The site on this bacterial iron-binding zinc finger CDGSH type domain-containing protein poses a problem of mixed chemistry. It consists mostly of loops, where charged side chains and backbone polar groups lie among hydrophobic residues. A nanobody must cover the greasy parts without leaving polar groups short of partners. All structures and binding verdicts here are computed, not measured.

Target: MTEPVIAQKKPIIVELEAGKEYWWCACGRSKTQPFCDGSHQGTGIEPLCFREEKGGKRGMCCCKHTATPPYCDGTHKTLGD

Starting nanobody: EVQLQESGGGLVQAGGSLRLSCAASGSSISDSRLGWYRQAPGKQREVVAVIKIGGHTNYVDSVKGRFTISRDNAKNTVYLQMNSLKPEDTAVYYCNVLSLYRGVRSEWGKGTLVTVSS

This is the structural model for those sequences.
Amino acid sequence: MTEPVIAQKKPIIVELEAGKEYWWCACGRSKTQPFCDGSHQGTGIEPLCFREEKGGKRGMCCCKHTATPPYCDGTHKTLGD
Amino acid sequence: EVQLQESGGGLVQAGGSLRLSCAASGSSISDSRLGWYRQAPGKQREVVAVIKIGGHTNYVDSVKGRFTISRDNAKNTVYLQMNSLKPEDTAVYYCNVLSLYRGVRSEWGKGTLVTVSS
């Protein structure tokens, strides 16, 4: 059983397109944070597919411990700066 | 699906202690990151503490040294020991289970009210 890797302790702000699907990296190993690059293979952790409805800027979780995946909810603040 | 029920909240004087429990049913929590969050009236829900699969714990600065999160996987339960309580700790406390295996899932309990009087 593998814990996710903390990719960074702050969210990444991305511009998402309305109606487009994205794959959020849940394992923390992706080199293209916040999104999946296939590095989850062998971890037992799969990316989260989500569809952006409205478009716009979103704060995406990179600590991988958010209670509102795939979006930042401030949980990274427990990890220190 | 995991279902979560908090207990142990109540009214306590400043300086006092409470122990919150969150019992999980429907699924094991052993492969999940657990957390306690709180929401004070008129404020956004904020993180208090997390405990990871491996047992490592992290806390928001305002509760360090006063609060302790723990887990008992055999009882499928997460705890929050709250010591040296302050009026600013008054909030509804929620437990959260984040599971990453077989799909990403985040589940919340219904909350338990903690009121700290001066």
């Amino acid at each position: 059983m593998t814990e996710p890797v903390i990719a960074q302790k702050k969210p990444i702000i991305v511009e998402l397109e309305a109606g487009k699907e994205y794959w959020w990296c849940a394992c923390g190993r992706s080199k293209t944070q916040p999104f999946c690059d296939g590095s989850h293979q062998g971890t037992g952790i799969e990316p989260l597919c989500f569809r952006e409805e409205k478009g716009g800027k979103r704060g995406m979780c990179c600590c991988k411990h958010t209670a509102t995946p795939p979006y930042c909810d401030g949980t990274h603040k427990t990890l220190g700066d | 699906e995991v279902q979560l029920q908090e207990s142990g909240g109540g009214l306590v004087q400043a300086g006092g202690s409470l122990r919150l429990s969150c019992a999980a049913s429907g699924s094991s929590i052993s492969d999940s990151r657990l957390g306690w969050y709180r929401q004070a009236p008129g404020k956004q829900r904020e993180v208090v503490a997390v405990i990871k699969i491996g047992g490592h714990t992290n806390y928001v600065d305002s509760v360090k040294g006063r609060f302790t999160i723990s887990r008992d996987n055999a009882k499928n339960t997460v705890y929050l020991q709250m010591n040296s309580l302050k009026p600013e700790d008054t909030a509804v406390y929620y437990c959260n289970v984040l599971s990453l295996y077989r799909g990403v899932r985040s589940e919340w309990g219904k909350g338990t009210l903690v009121t700290v009087s001066s």

Numbering runs sequentially along each chain, not by an antibody scheme. Mutations are always in the nanobody, and each design is built from and compared with the current lead, initially the starting sequence.

What happens with Ser30 to Val, Lys52 to Leu and Gly54 to Ser?

Prediction: Computed binding is essentially unchanged, and the lead stays. Val30 loses a faint contact with target Met1. In CDR2, Leu52 keeps target His65 and adds Glu3, while Ser54 preserves a backbone hydrogen bond to that glutamate.

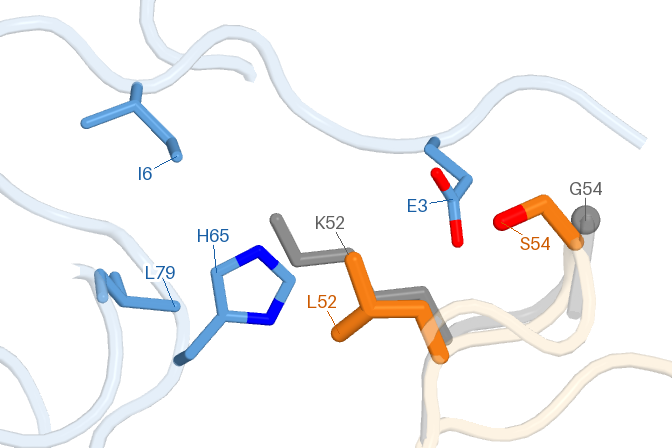
Lys52 to Leu and Gly54 to Ser near target Glu3 and His65, with old side chains gray, new ones orange and target residues blue. The close-ups each come from a single predicted structure, whose polar contacts are dashed; the discussion ignores those that don't recur across predictions.

What about Asp31 to Glu, Ile53 to Val and Gly54 to Ser?

Prediction: The modelled interface improves, making this the current lead. Positions 31 and 53 lose contact with target Met1, but Ser54 adds a second hydrogen bond to target Glu3, whose carboxylate suits a hydroxyl donor. Nanobody Arg102 gains a backbone bond to target Gly44, while Tyr101 loses its bond to target Thr2. No single mutation can be credited.

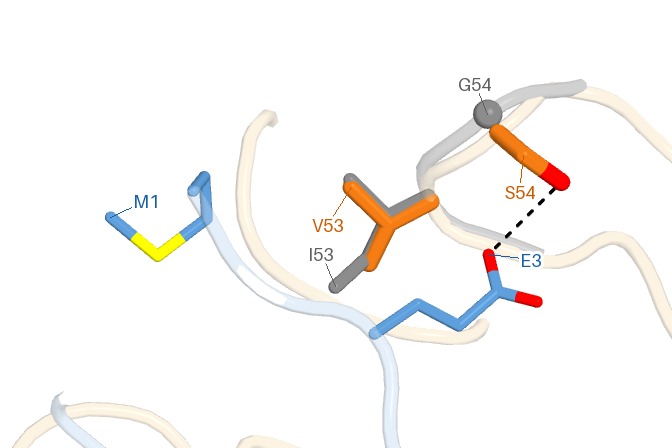
Ile53 to Val and Gly54 to Ser beside target Met1 and Glu3.

How do Glu31 to Asp and Val50 to Asn fare?

Prediction: Computed binding goes down sharply, with no reliable placement of the nanobody. Asp31 merely restores the starting residue, so suspicion falls on Asn50, a polar amide replacing a valine that brushes target Thr75 and Thr78.

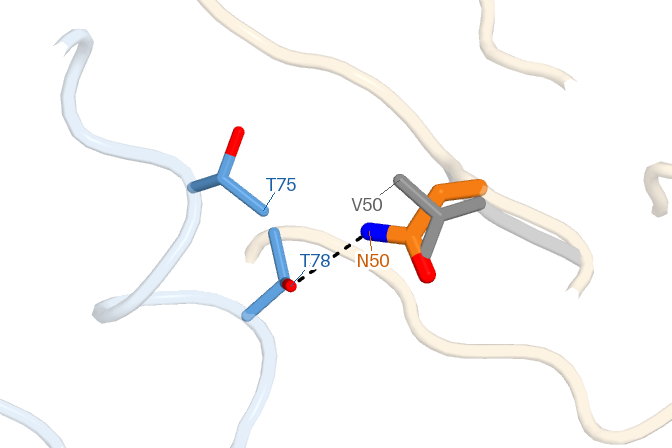
Val50 to Asn near target Thr75 and Thr78.

What does Asn96 to Asp do alone?

Prediction: Predicted affinity decreases steeply, and the binding pose becomes uncertain. Asn96 in CDR3 rests against target Ala67. Aspartate is similar in size, so the likely cost is a charge beside a methyl group that cannot compensate it.

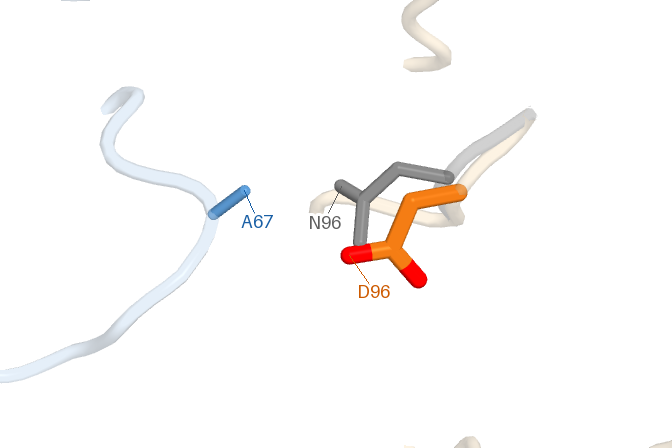
Asn96 to Asp by target Ala67, laid onto the earlier design's pose.

What follows from Glu31 to Arg, Arg33 to Tyr and Gly103 to Leu?

Prediction: The trio is predicted to impair binding severely, leaving no trustworthy pose. Arg33 in CDR1 lies against target His65 and hydrogen-bonds to its backbone, which a rigid tyrosine may not reproduce. The other two positions have little target contact in the lead, but cannot be cleared.

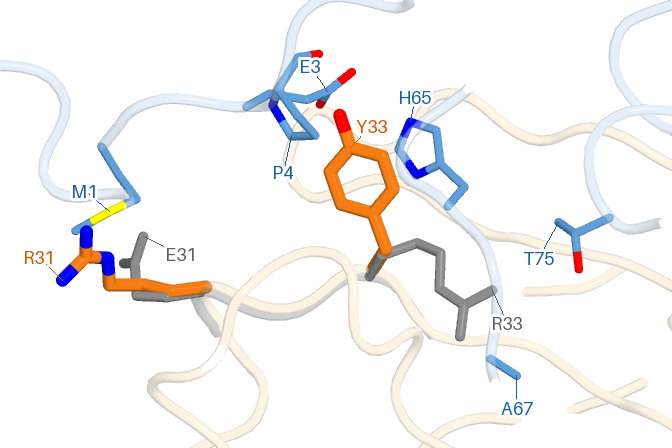
Arg33 to Tyr and Glu31 to Arg near target Met1 and His65, laid onto the earlier design's pose.

And Arg33 to Tyr with Glu31 to Val and Tyr59 to Leu?

Prediction: The modelled interface deteriorates greatly, and its geometry is again unresolved. Tyr59 only grazes target Thr78 in the lead, so the repeated loss of Arg33 is a plausible cause, although position 31 also changes both times.

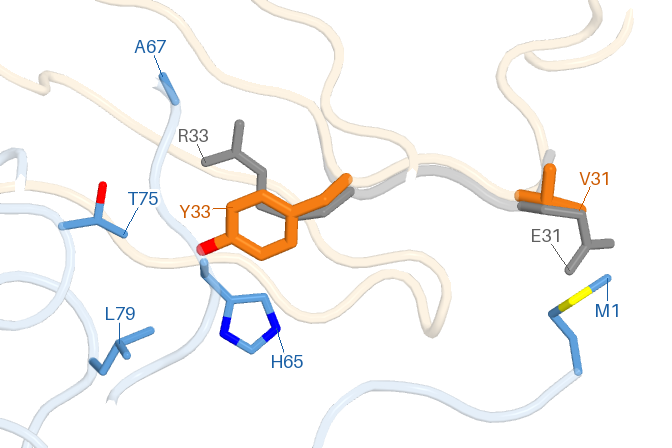
Arg33 to Tyr and Glu31 to Val near target Met1 and His65.

What comes of Glu31 to Met and Leu98 to Phe?

Prediction: Computed binding drops far, without a dependable pose. Leu98 in CDR3 fits against target His65 and Pro69, where a broad aromatic ring may be too bulky. Met31 could also contribute.

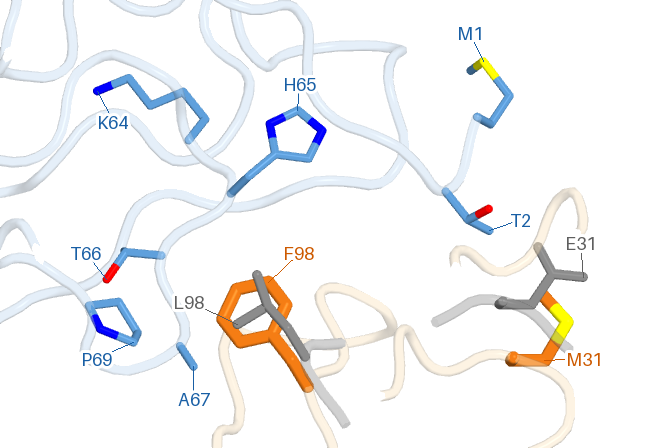
Leu98 to Phe and Glu31 to Met around target Met1, His65 and Pro69.

How does CDR3 respond to Tyr101 to Phe and Val104 to Pro?

Prediction: Predicted affinity decreases, and the docking is uncertain. Tyr101 touches target Gly44, while Val104 fills a hydrophobic patch of target Trp24, Leu48 and Pro69. Proline may bend the loop away from that patch.

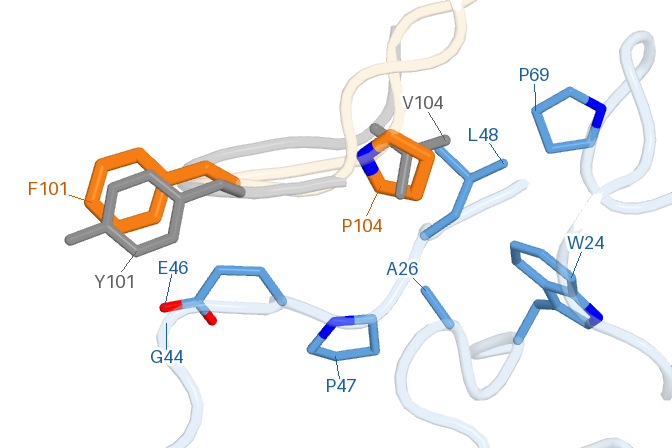
Val104 to Pro and Tyr101 to Phe near target Trp24, Gly44, Leu48 and Pro69.

What is the effect of Asn58 to Gly?

Prediction: Computed binding goes up greatly, and this design becomes the current lead. Asn58 in CDR2 presses against Thr78 and Leu79 in a target helix, whereas glycine just skims Thr78. Lost contact does not itself explain a gain, but removing the amide may relieve crowding or polar burial.

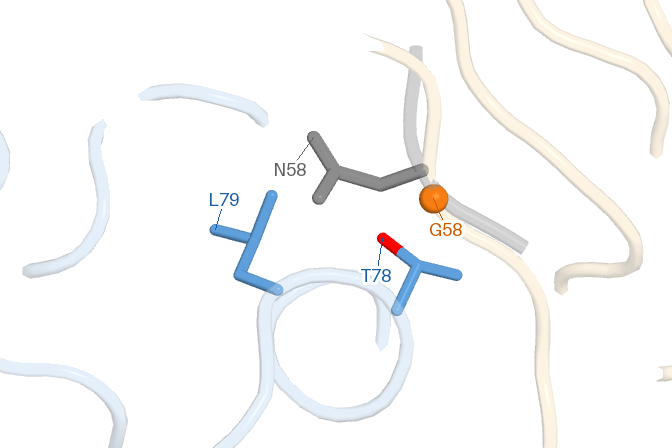
Asn58 to Gly beside target Thr78 and Leu79.

Where does Val53 to Asn lead?

Prediction: It is predicted to impair binding. Asn53 hydrogen-bonds to target Thr2, but the backbone bond that Val53 now makes to target Glu3 disappears, apparently an unfavorable trade.

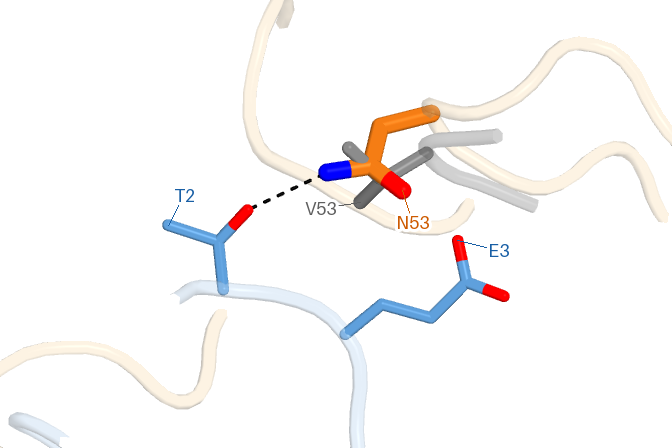
Val53 to Asn beside target Thr2 and Glu3.

What about Ser54 to Asp with Tyr101 to Phe?

Prediction: Predicted affinity holds about level, so neither is kept. Asp54 exchanges hydrogen bonds to target Glu3 for a nearby like charge, while Phe101 keeps target Gly44 and adds Thr2. The effects may cancel. Tolerance of Phe101 here points toward Pro104 as the earlier problem.

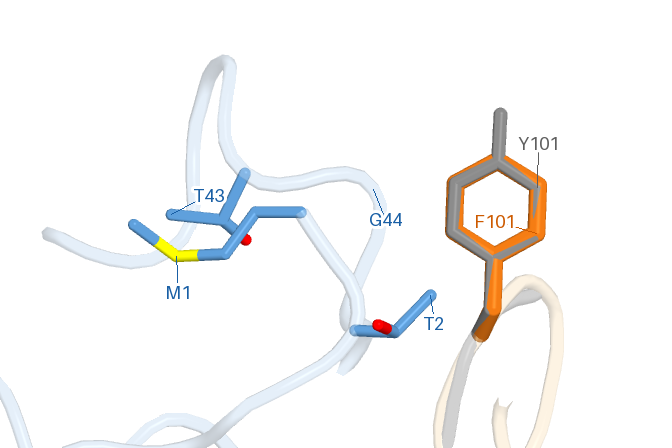
Tyr101 to Phe near target Thr2 and Gly44.

How do Val53 to Tyr and Ser106 to Met compare with the lead?

Prediction: The modelled interface deteriorates markedly. Tyr53 reaches target Pro4, His65 and the Lys64 backbone but gives up its bond to Glu3. Met106 still meets target Pro69, yet lacks the hydroxyl that bonds to the Ala67 backbone. Nanobody Val104 also loses target Trp24.

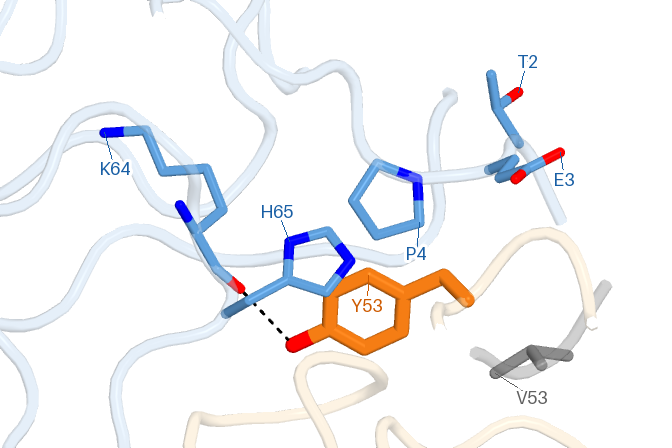
Val53 to Tyr among target Glu3, Pro4, Lys64 and His65.

What results from Lys52 to Leu and Tyr59 to Arg?

Prediction: Predicted affinity increases, and both enter the current lead. Leu52 touches target Glu3 and His65, as lysine does, and Arg59 stays at the fringe of target Lys77 and Thr78. These contacts do not explain the gain, and Leu52 brings none in the first design's combination.

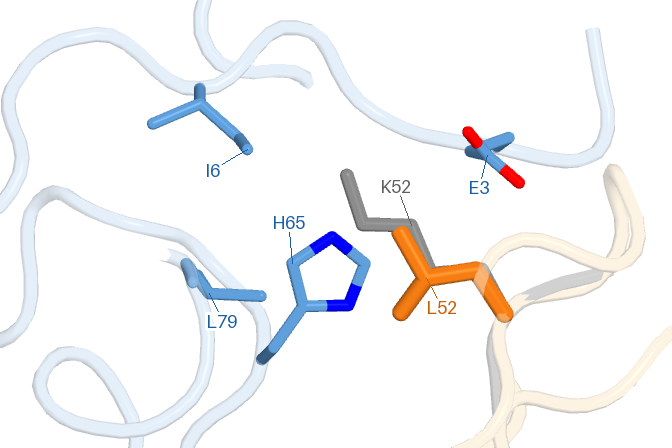
Lys52 to Leu near target Glu3 and His65.

What happens with Ser54 to Asn and Ser106 to Leu?

Prediction: Computed binding goes down. Asn54 loses the hydrogen bonds to target Glu3, and Leu106 touches target Ala67 without bonding to its backbone. Nanobody Asn96 and Leu98 lose contacts too, suggesting that CDR3 shifts.

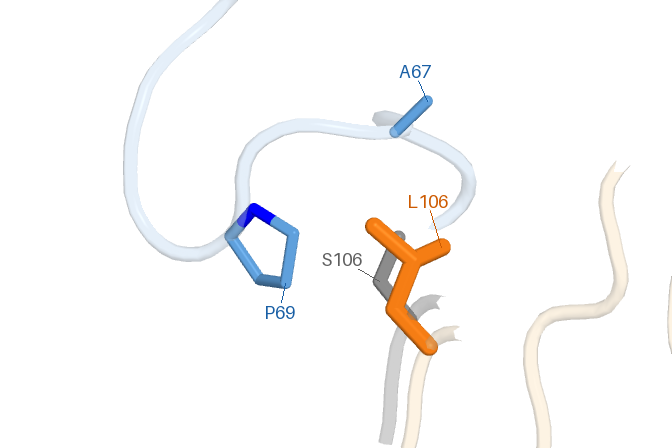
Ser106 to Leu beside target Ala67 and Pro69.

How do Arg33 to Thr and Leu52 to Thr perform?

Prediction: The pair is predicted to impair binding heavily. Both threonines touch target His65, and Thr33 even hydrogen-bonds to it, but position 52 loses target Glu3. The shorter side chains may cover this surface less fully.

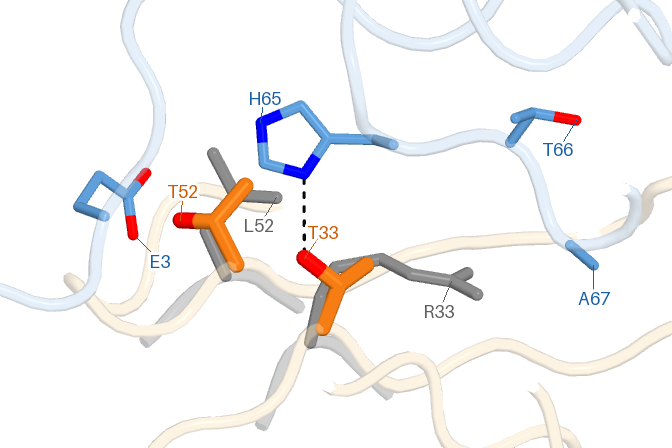
Leu52 to Thr and Arg33 to Thr near target Glu3 and His65.

What do Val53 to Tyr and Val104 to Arg bring?

Prediction: Predicted affinity decreases substantially. Tyr53 keeps its backbone bond to target Glu3 this time. Arg104 bonds to the backbones of target Ala26 and Lys64 but abandons Trp24 and Leu48, probably a poor exchange for hydrophobic packing. Tyr53 may share the blame.

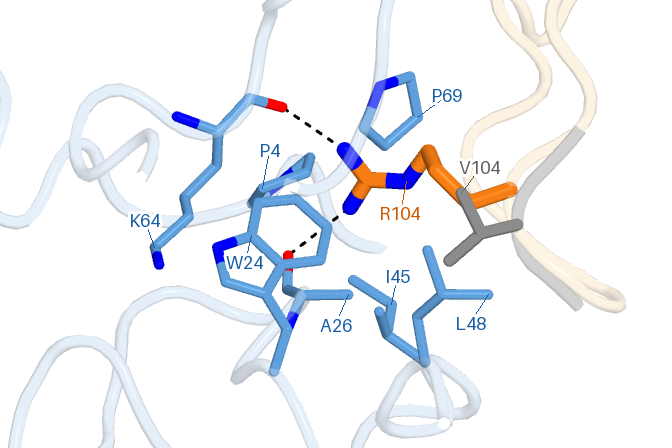
Val104 to Arg among target Trp24, Ala26, Leu48 and Lys64.

And Arg33 to Phe, Arg59 to Ile and Leu98 to Met?

Prediction: The modelled interface deteriorates severely. Phe33 keeps target His65 and adds Pro4, but Met98 loses His65, Ile59 no longer reaches target Lys77, and nanobody Ser54 drops a hydrogen bond to target Glu3. The causes cannot be separated.

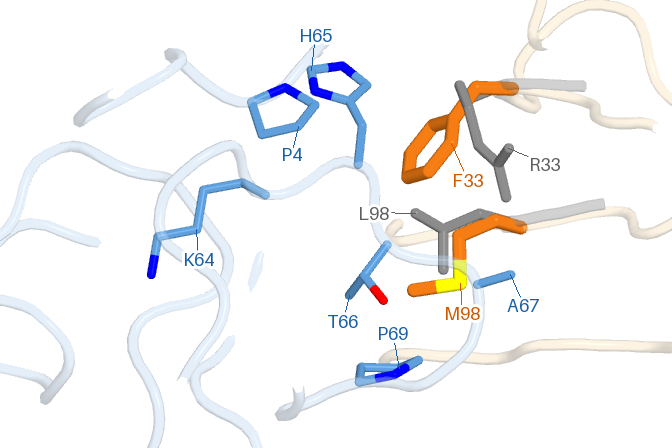
Arg33 to Phe and Leu98 to Met near target Pro4, His65 and Pro69.

The best design carries Asp31 to Glu, Lys52 to Leu, Ile53 to Val, Gly54 to Ser, Asn58 to Gly and Tyr59 to Arg. Its interface is confidently modelled, and its computed binding far exceeds that of the start.

Final nanobody: EVQLQESGGGLVQAGGSLRLSCAASGSSISESRLGWYRQAPGKQREVVAVILVSGHTGRVDSVKGRFTISRDNAKNTVYLQMNSLKPEDTAVYYCNVLSLYRGVRSEWGKGTLVTVSS

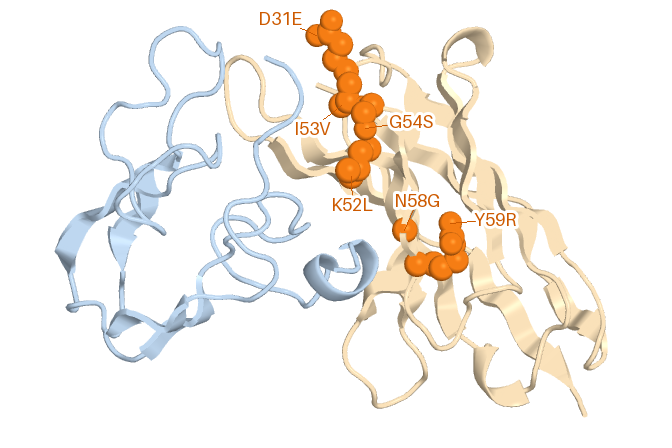
The final complex, with the target pale blue, the nanobody pale orange and side chains that differ from the start as orange spheres.

The predictions favor compact hydrophobic side chains in CDR3: Val104 against target Trp24, Leu48 and Pro69, and Leu98 against target His65 and Pro69. Target Ala67 suits neutral Asn96 and a small donor, Ser106, for its backbone. Nanobody Arg33 and Leu52 cover target His65, while Val53 and Ser54 hydrogen-bond to target Glu3. Along the target helix at Thr75 and Thr78, the favored arrangement is framework Tyr37 and Val47, nonpolar Val50, and no side chain at nanobody position 58.

Single mutations argue against Asp96, Asn53 and Asn58 in the nanobody. Combined mutations argue, less firmly, against replacing Arg33, enlarging Val53, Leu98 or Ser106, and introducing Asn50, Pro104 or Arg104. A new hydrogen bond is not favored when it displaces a well-fitted contact.